Interviewer: How does an antibody grip a surface where glutamates and exposed backbone lie beside a hydrophobic patch? The target is a Nif11 domain-containing protein: MSMINQLKDVKTKDFAKHCYESSSVDKLREASEGSADQSEMEHWGLTEGQWEEAIVAALADHEAKE

The starting antibody Fv is: VH: QVQLQQSGPGLVKPSQTLSLTCTVAGGSVSSSGYAWSWIRQPAGKGLEWIGRIYYDGITYYNPSLKSRVTISVDTSKNQFSLRLSSVTAEDTAVYYCARGDSRFVDRPRGMDVWGKGTTVTVSS VL: AIRMTQSPSSLSASVGDRVTITCQASQDVTVYLNWYQQKPGKAPKLLIYVFNRLKTGVPSRFSGSGFGTDFTFTISSLQPEDIATYYCQQYDEDAWTFGQGTKLEIK

Here is the predicted structure of the unmutated complex.
């Protein structure tokens, strides 16, 4: 999880780890192309930017293993 | 298919105001979710972002130009425009308009549609 | 404003070579970096957004990597049509800035 570990904000990093562990690469690609999920933002205490940072970091770590 | 059509004079005298217009074809300048930008490039040099405007009139400007720049939108003509006041020879460049996609997140995901550019020369 | 420094300023490479261009930001921009291609006399074309996401229709030989202050743009196998100047651009803060550009030529 090289990209995820570079995230500075603890909540953002925690969400990214969750996404990495619980979502497929295809699901993360779909998320990265869509709108920020408002219920995830509220649940994890994230800004829209932090949500995007987490998704893209988790996706990058998945793509590095392929 | 969205296209950006540029118009405006190619020659401007020093101390005057440069005024350029970009017309949106195949889409709407009033659509939420897009940033409408101006960028310039002196001959043989790099790109400089000038500023952007959103459908609701909110603007952001390059701090180095902010005192001289106004970007505006005209929804009735489906256009956005650049005014750069008190020009000097240093303002000679190719000027581009461009669209940034903010439909999905507030930060635009790059400028994905560009005008062809307008060569502007500042000379007496 | 965040300064973006590209390296090298110019390079020559042969068709089929792996080409690498770097971009360094004066401040942490996390993932908010784009790459553009500009051919002579033409407007720039967006290739990569959010540091490593390819714009639809961009060939897979183009890629982006990096994080924070250090970013890399790679062409895995240079093609003749890749002759251009390449620009990075940060959009982390309200004021956007471009790198100075890297001119790529074929040997």
């Amino acid at each position: 999880m090289s990209m995820i570990n570079q995230l500075k904000d603890v909540k953002t990093k925690d969400f990214a780890k969750h996404c990495y562990e619980s979502s497929s690469v295809d699901k993360l690609r779909e998320a990265s192309e869509g709108s920020a999920d408002q219920s995830e933002m509220e649940h994890w205490g994230l800004t829209e930017g932090q949500w995007e940072e987490a998704i893209v970091a988790a996706l990058a770590d998945h793509e590095a293993k392929e | 298919q969205v296209q950006l059509q540029q118009s405006g004079p190619g020659l401007v005298k020093p101390s005057q105001t440069l005024s350029l217009t970009c017309t949106v074809a195949g889409g709407s300048v009033s659509s939420s979710g897009y940033a409408w930008s101006w960028i310039r490039q002196p001959a043989g040099k790099g790109l400089e972002w000038i500023g952007r405007i959103y459908y609701d009139g909110i603007t952001y400007y390059n701090p180095s130009l902010k005192s001289r720049v106004t970007i505006s939108v005209d929804t009735s003509k489906n256009q956005f425009s650049l005014r750069l006041s008190s020009v000097t020879a240093e303002d000679t460049a190719v000027y581009y308009c461009a669209r940034g996609d903010s439909r999905f997140v507030d930060r635009p995901r790059g400028m994905d549609v560009w005008g062809k550019g307008t060569t502007v020369t500042v000379s007496s | 404003a965040i300064r973006m420094t590209q390296s090298p300023s110019s390079l020559s490479a042969s068709v089929g070579d792996r080409v690498t261009i770097t971009c360094q930001a004066s401040q942490d921009v996390t993932v908010y970096l784009n790459w553009y291609q500009q051919k002579p006399g033409k407007a720039p074309k967006l290739l990569i957004y959010v540091f490593n996401r390819l714009k639809t229709g961009v060939p897979s030989r183009f890629s982006g990597s990096g994080f924070g202050t250090d970013f890399t743009f790679t062409i895995s196998s240079l093609q003749p049509e890749d002759i251009a100047t390449y620009y990075c651009q940060q959009y982390d803060e309200d004021a956007w800035t471009f790198g100075q550009g890297t001119k790529l030529e074929i040997k």

Designer: The structures and binding effects here come from a model, so experiments might show something different. H: and L: mark heavy and light chain residues, target residues have no prefix, and numbering is sequential along each chain.

Interviewer: What does H:R109->K do?

Designer: This CDR-H3 arginine hydrogen-bonds to the S32 backbone and forms a salt bridge with E52. The mutation is predicted to be deleterious, and the mutant has no reliable binding pose. Lysine keeps the charge, so arginine's reach and branched hydrogen-bonding group probably matter.

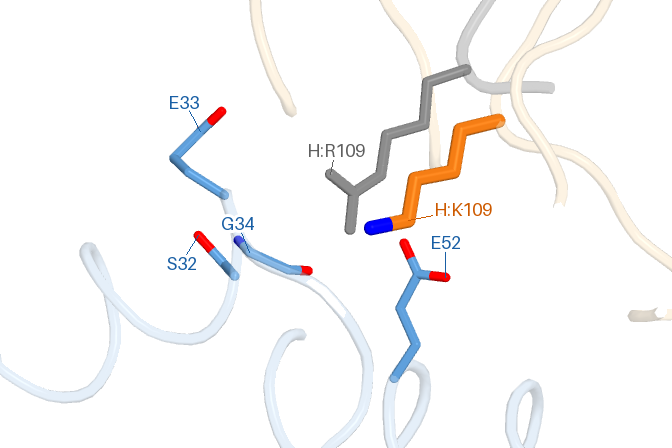
H:R109->K near S32, E33 and E52, with the old side chain gray, the new one orange and target residues blue. Throughout, dashed lines are the polar contacts of just the one model drawn; some don't hold up in repeat predictions, and the text doesn't count them.

Interviewer: And H:S102->A/H:V105->T/H:D106->R?

Designer: H:S102 has no steady contact, H:V105 grazes E48, and H:D106 sits near that glutamate's like charge. The combination is predicted to be deleterious. Removing a repulsion sounds helpful, but without a dependable pose the loss goes unexplained.

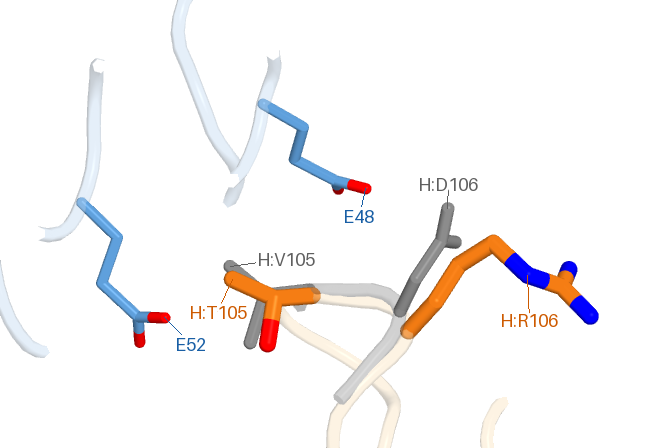
H:V105->T/H:D106->R beside E48 and E52.

Interviewer: What about H:F104->K?

Designer: This CDR-H3 phenylalanine only brushes G34, S35, A36 and E48. Lysine is predicted to be beneficial, and the mutant becomes the baseline. It hydrogen-bonds to the E33 backbone, rests against G34 and S35, and pairs its own backbone with that of A36. L:V31 also gains contact with V56. A flexible, positive side chain likely suits this polar loop better than a ring.

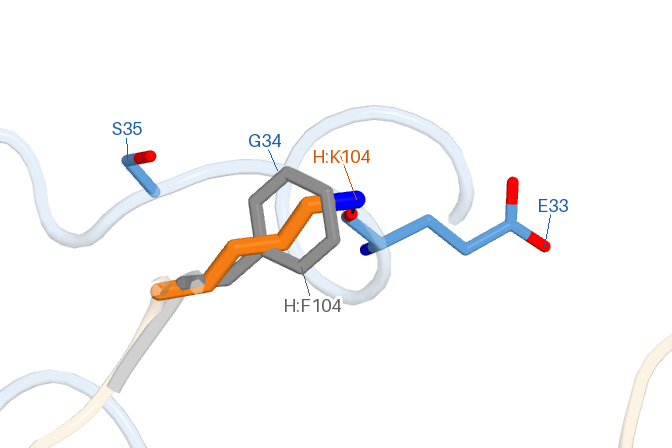
H:F104->K with E33, G34 and S35.

Interviewer: How does H:V105->F/L:N52->S/L:D94->E fare?

Designer: H:V105 lies against E52, L:N52 skims A60 and E63, and L:D94 has no regular partner. This mutant is predicted to be strongly deleterious and cannot be placed with confidence. Phenylalanine may crowd the space by E52, though its effect is not isolated.

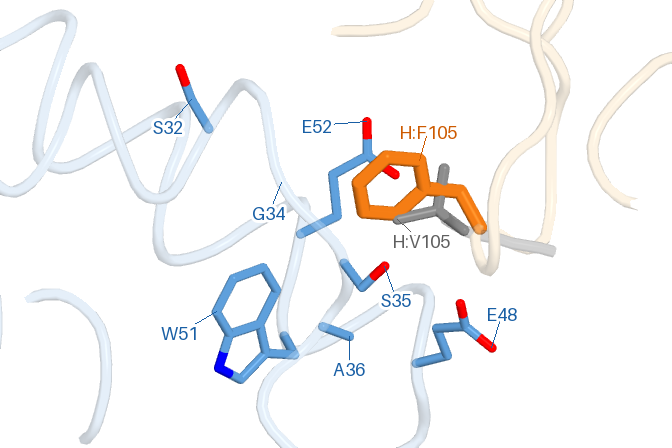
H:V105->F among S32, G34, E48, W51 and E52.

Interviewer: And H:I58->T/H:V105->K/L:D92->Y?

Designer: Of these, only H:V105 steadily touches the target, at E52. Together they are predicted to be strongly beneficial, and all enter the baseline. H:K105 forms a salt bridge with E52 and hydrogen-bonds to the S32 and G34 backbones. L:Y92 grazes E53, while H:T58 stays unengaged. Elsewhere H:R109 gains a salt bridge with E33 and L:T30 a hydrogen bond to E53, although H:K104 releases E33, S35 and A36. Another positive charge among the glutamates is a plausible cause, but the credit belongs to the set.

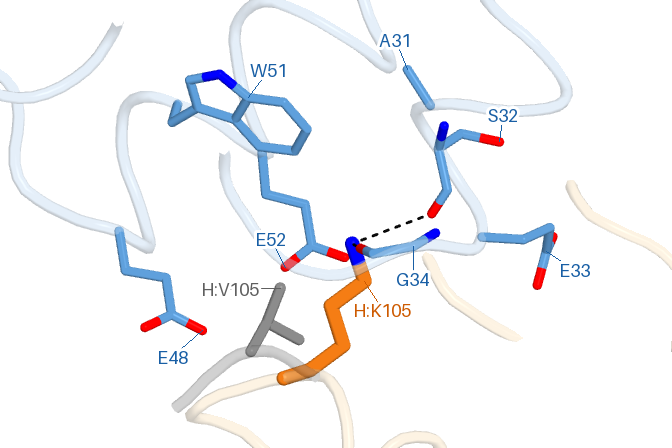
H:V105->K with S32, G34, E48 and E52.

Interviewer: What happens with H:D106->Y/L:D28->Y/L:F51->S?

Designer: H:D106 touches E48 and bonds to it through backbone, L:D28 pairs with K8, and L:F51 covers M3 and V56. Replacing them is predicted to be strongly deleterious. No clear pose emerges, perhaps because a salt bridge and hydrophobic packing disappear together.

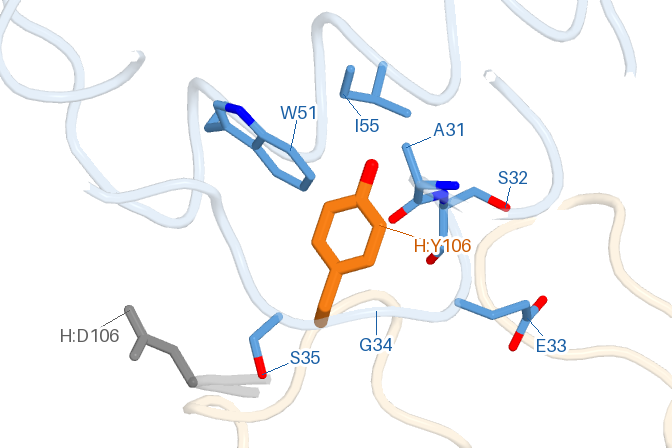
H:D106->Y laid onto the baseline pose, near S32, G34 and W51.

Interviewer: And H:K104->R/L:D28->N/L:V50->T?

Designer: H:K104 rests on G34, L:D28 pairs with K8, and L:V50 meets V56. The change is predicted to be strongly deleterious. H:R104 forms a salt bridge with E52, but H:K105 loses its packing there and its bonds to S32 and G34. L:N28 hardly reaches K8, while L:T50 still touches V56. The new ion pair apparently cannot repay the losses.

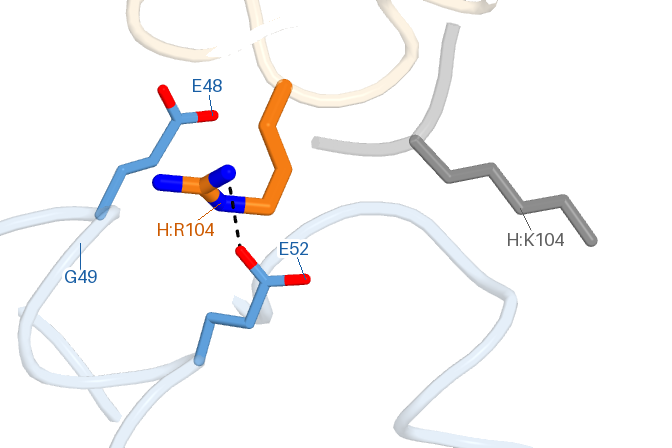
H:K104->R near E48, G49 and E52, with the old binder laid onto the new pose.

Interviewer: What of H:R107->Y/L:V31->D/L:Y49->R?

Designer: H:R107 brushes G49, L:V31 sits against E53 and V56, and framework residue L:Y49 hydrogen-bonds to E33. These mutations are predicted to be strongly deleterious, leaving the pose uncertain. Aspartate beside E53 may introduce repulsion where there was packing.

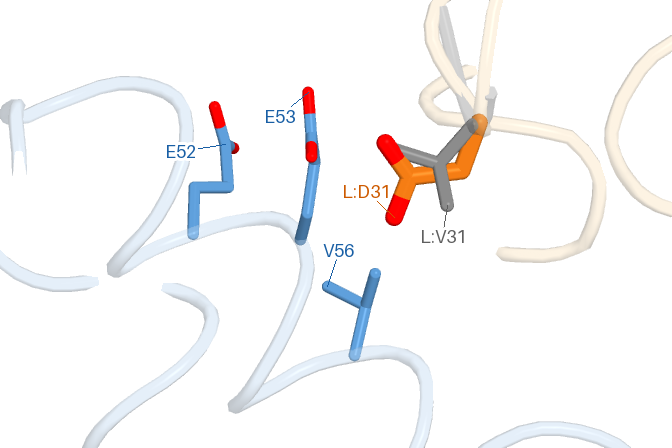
L:V31->D laid onto the baseline pose, beside E52, E53 and V56.

Interviewer: And H:S102->A/L:V31->I/L:E93->D?

Designer: Only L:V31, in CDR-L1, has steady contacts, with E53 and V56. The mutant is predicted to be beneficial and takes over as the baseline. L:I31 extends that packing to E52, while the other new residues remain unengaged. H:R103 now bonds to the E33 backbone, and H:K104 takes the S32 and G34 bonds from H:K105. Isoleucine may fill the space better, though its partners could contribute indirectly.

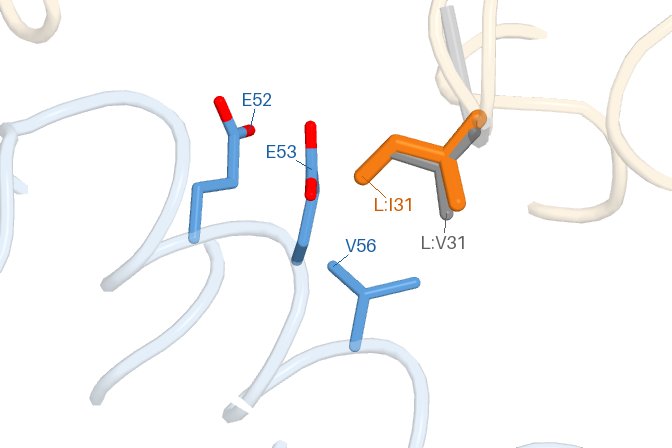
L:V31->I with E52, E53 and V56.

Interviewer: What does H:R103->K do?

Designer: The arginine bonds to the E33 backbone and leans on G34. This swap is predicted to be neutral, so the baseline keeps arginine. Lysine retains only the G34 contact, suggesting that the hydrogen bond adds little.

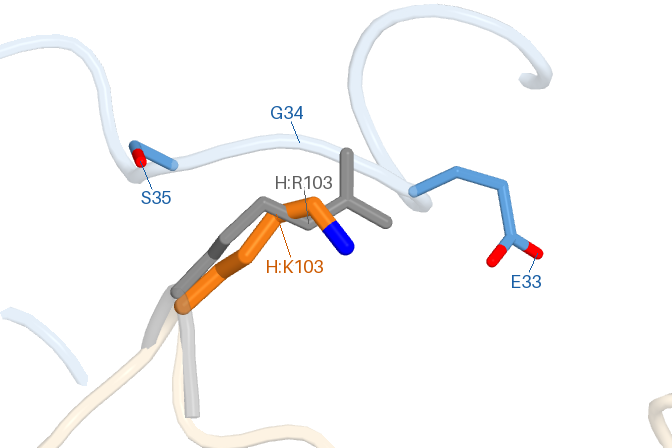
H:R103->K beside E33, G34 and S35.

Interviewer: And H:R109->V?

Designer: H:R109 now links the S32 backbone with the charges of E33 and E52. Valine is predicted to be strongly deleterious. It makes no lasting contact, and the neighboring loop residues reshuffle their hydrogen bonds. It presumably lacks both the reach and the polarity needed here.

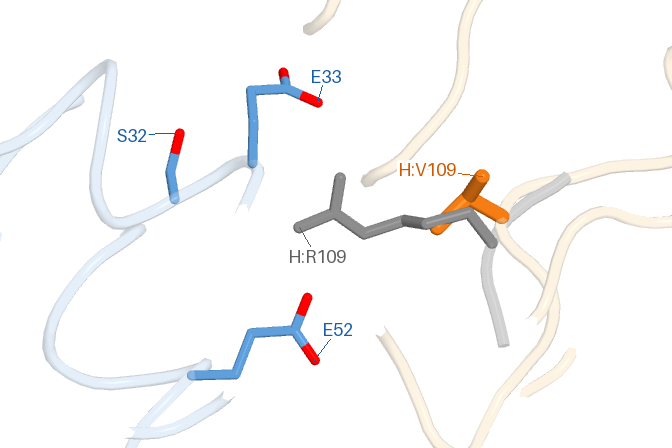
H:R109->V with S32, E33 and E52.

Interviewer: How about H:K105->H/H:R109->A/L:V50->K?

Designer: H:K105 bonds through its backbone to E48, H:R109 holds S32, E33 and E52, and L:V50 touches V56. The set is predicted to be strongly deleterious. Both new heavy chain residues disengage, and H:K104 loses its hold on S32, G34 and E52. L:K50 reaches the S32 backbone and pairs with E52, but apparently cannot substitute for the CDR-H3 network.

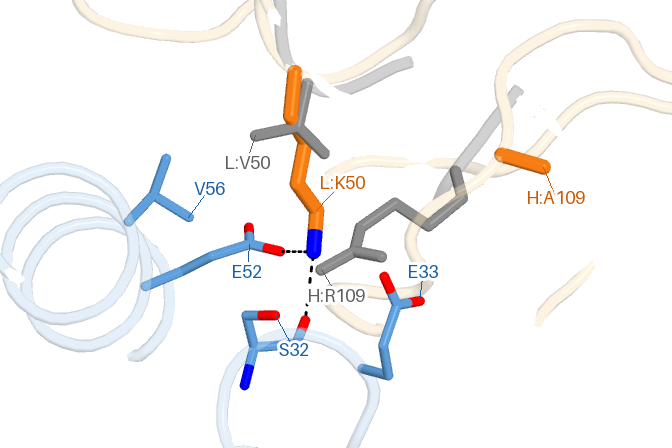
H:R109->A/L:V50->K among S32, E33, E52 and V56.

Interviewer: And H:Y54->D/H:R103->K/L:Y32->F?

Designer: H:Y54 has no steady partner, H:R103 contacts E33 and G34, and L:Y32 bonds to the G49 backbone while lying on E53. Predicted to be beneficial, this mutant becomes the baseline. L:F32 spreads across G49, E52 and E53, H:K103 keeps G34, and H:R109 adds a hydrogen bond to S32. Since H:R103->K alone is neutral, the ring's packing is a likelier cause, though H:D54 could act without direct contact.

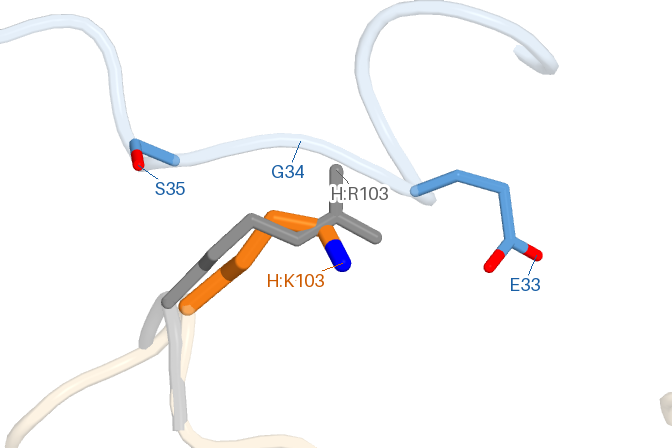
H:R103->K in this combination, near E33, G34 and S35.

Interviewer: What comes of L:D28->E/L:F32->L/L:V50->S?

Designer: L:D28 pairs with K8, L:F32 covers G49, E52 and E53, and L:V50 meets V56. Changing them is predicted to be strongly deleterious, with no trustworthy pose. The smaller side chains at L:32 and L:50 may leave the helix poorly covered.

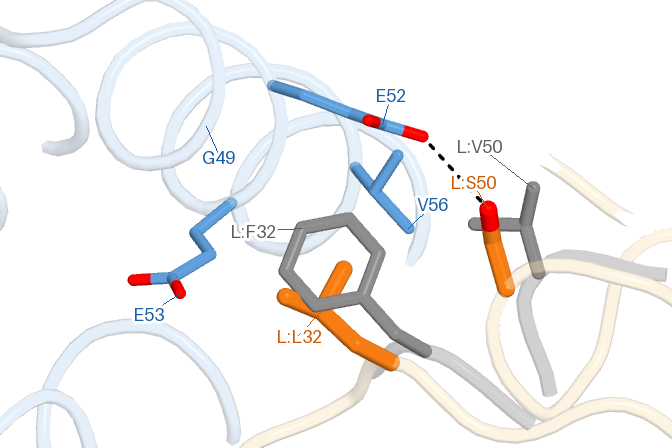
L:F32->L/L:V50->S with G49, E52, E53 and V56.

Interviewer: And H:K103->L/H:R109->Q/L:D28->V?

Designer: H:K103 touches G34, H:R109 engages S32, E33 and E52, and L:D28 pairs with K8. The combination is predicted to be strongly deleterious. Its placement is unresolved, plausibly because uncharged replacements cannot keep the salt bridges.

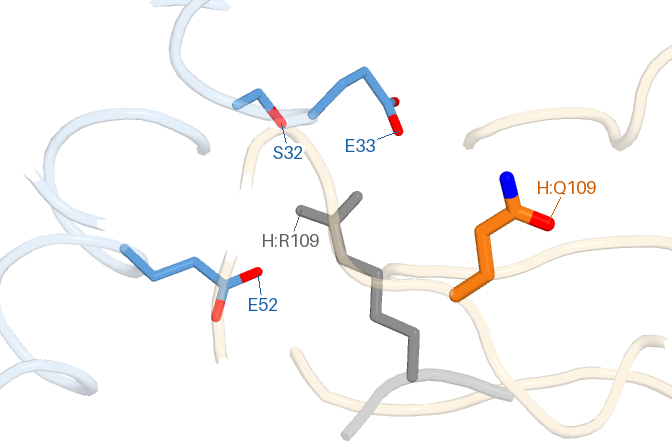
H:R109->Q laid onto the baseline pose, near S32, E33 and E52.

Interviewer: Which design is best overall?

Designer: The baseline carrying H:Y54->D/H:I58->T/H:S102->A/H:R103->K/H:F104->K/H:V105->K and L:V31->I/L:Y32->F/L:D92->Y/L:E93->D. It has a confidently modelled interface and is predicted to be far better than the start: VH: QVQLQQSGPGLVKPSQTLSLTCTVAGGSVSSSGYAWSWIRQPAGKGLEWIGRIDYDGTTYYNPSLKSRVTISVDTSKNQFSLRLSSVTAEDTAVYYCARGDAKKKDRPRGMDVWGKGTTVTVSS VL: AIRMTQSPSSLSASVGDRVTITCQASQDVTIFLNWYQQKPGKAPKLLIYVFNRLKTGVPSRFSGSGFGTDFTFTISSLQPEDIATYYCQQYYDDAWTFGQGTKLEIK

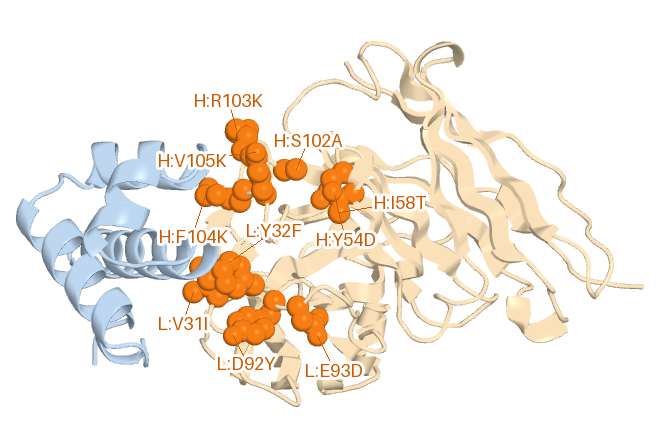
The whole final complex, with the target pale blue, the binder pale orange and side chains that differ from the start as orange spheres.

Interviewer: What does this target want from a binder?

Designer: The predictions favor arginine at H:109, spanning S32, E33 and E52, with lysines at H:104 and H:105 near the exposed backbone and glutamates. Single mutations support H:R109 and H:K104, while the other preferences are inferred from combinations and contacts.

On the light chain, they favor hydrophobic L:I31, L:F32, L:V50 and L:F51 along the helix from G49 to V56, and L:D28 opposite K8. L:Y49 on E33, L:R53 on E63 and L:F67 on M3, Q6 and L7 extend the interface.

They disfavor replacing H:R109, even with lysine, and combinations that disturb the K8 salt bridge or put polar side chains against V56. Added positive charge alone is no guarantee, because it seems to help only where the existing network can accommodate it.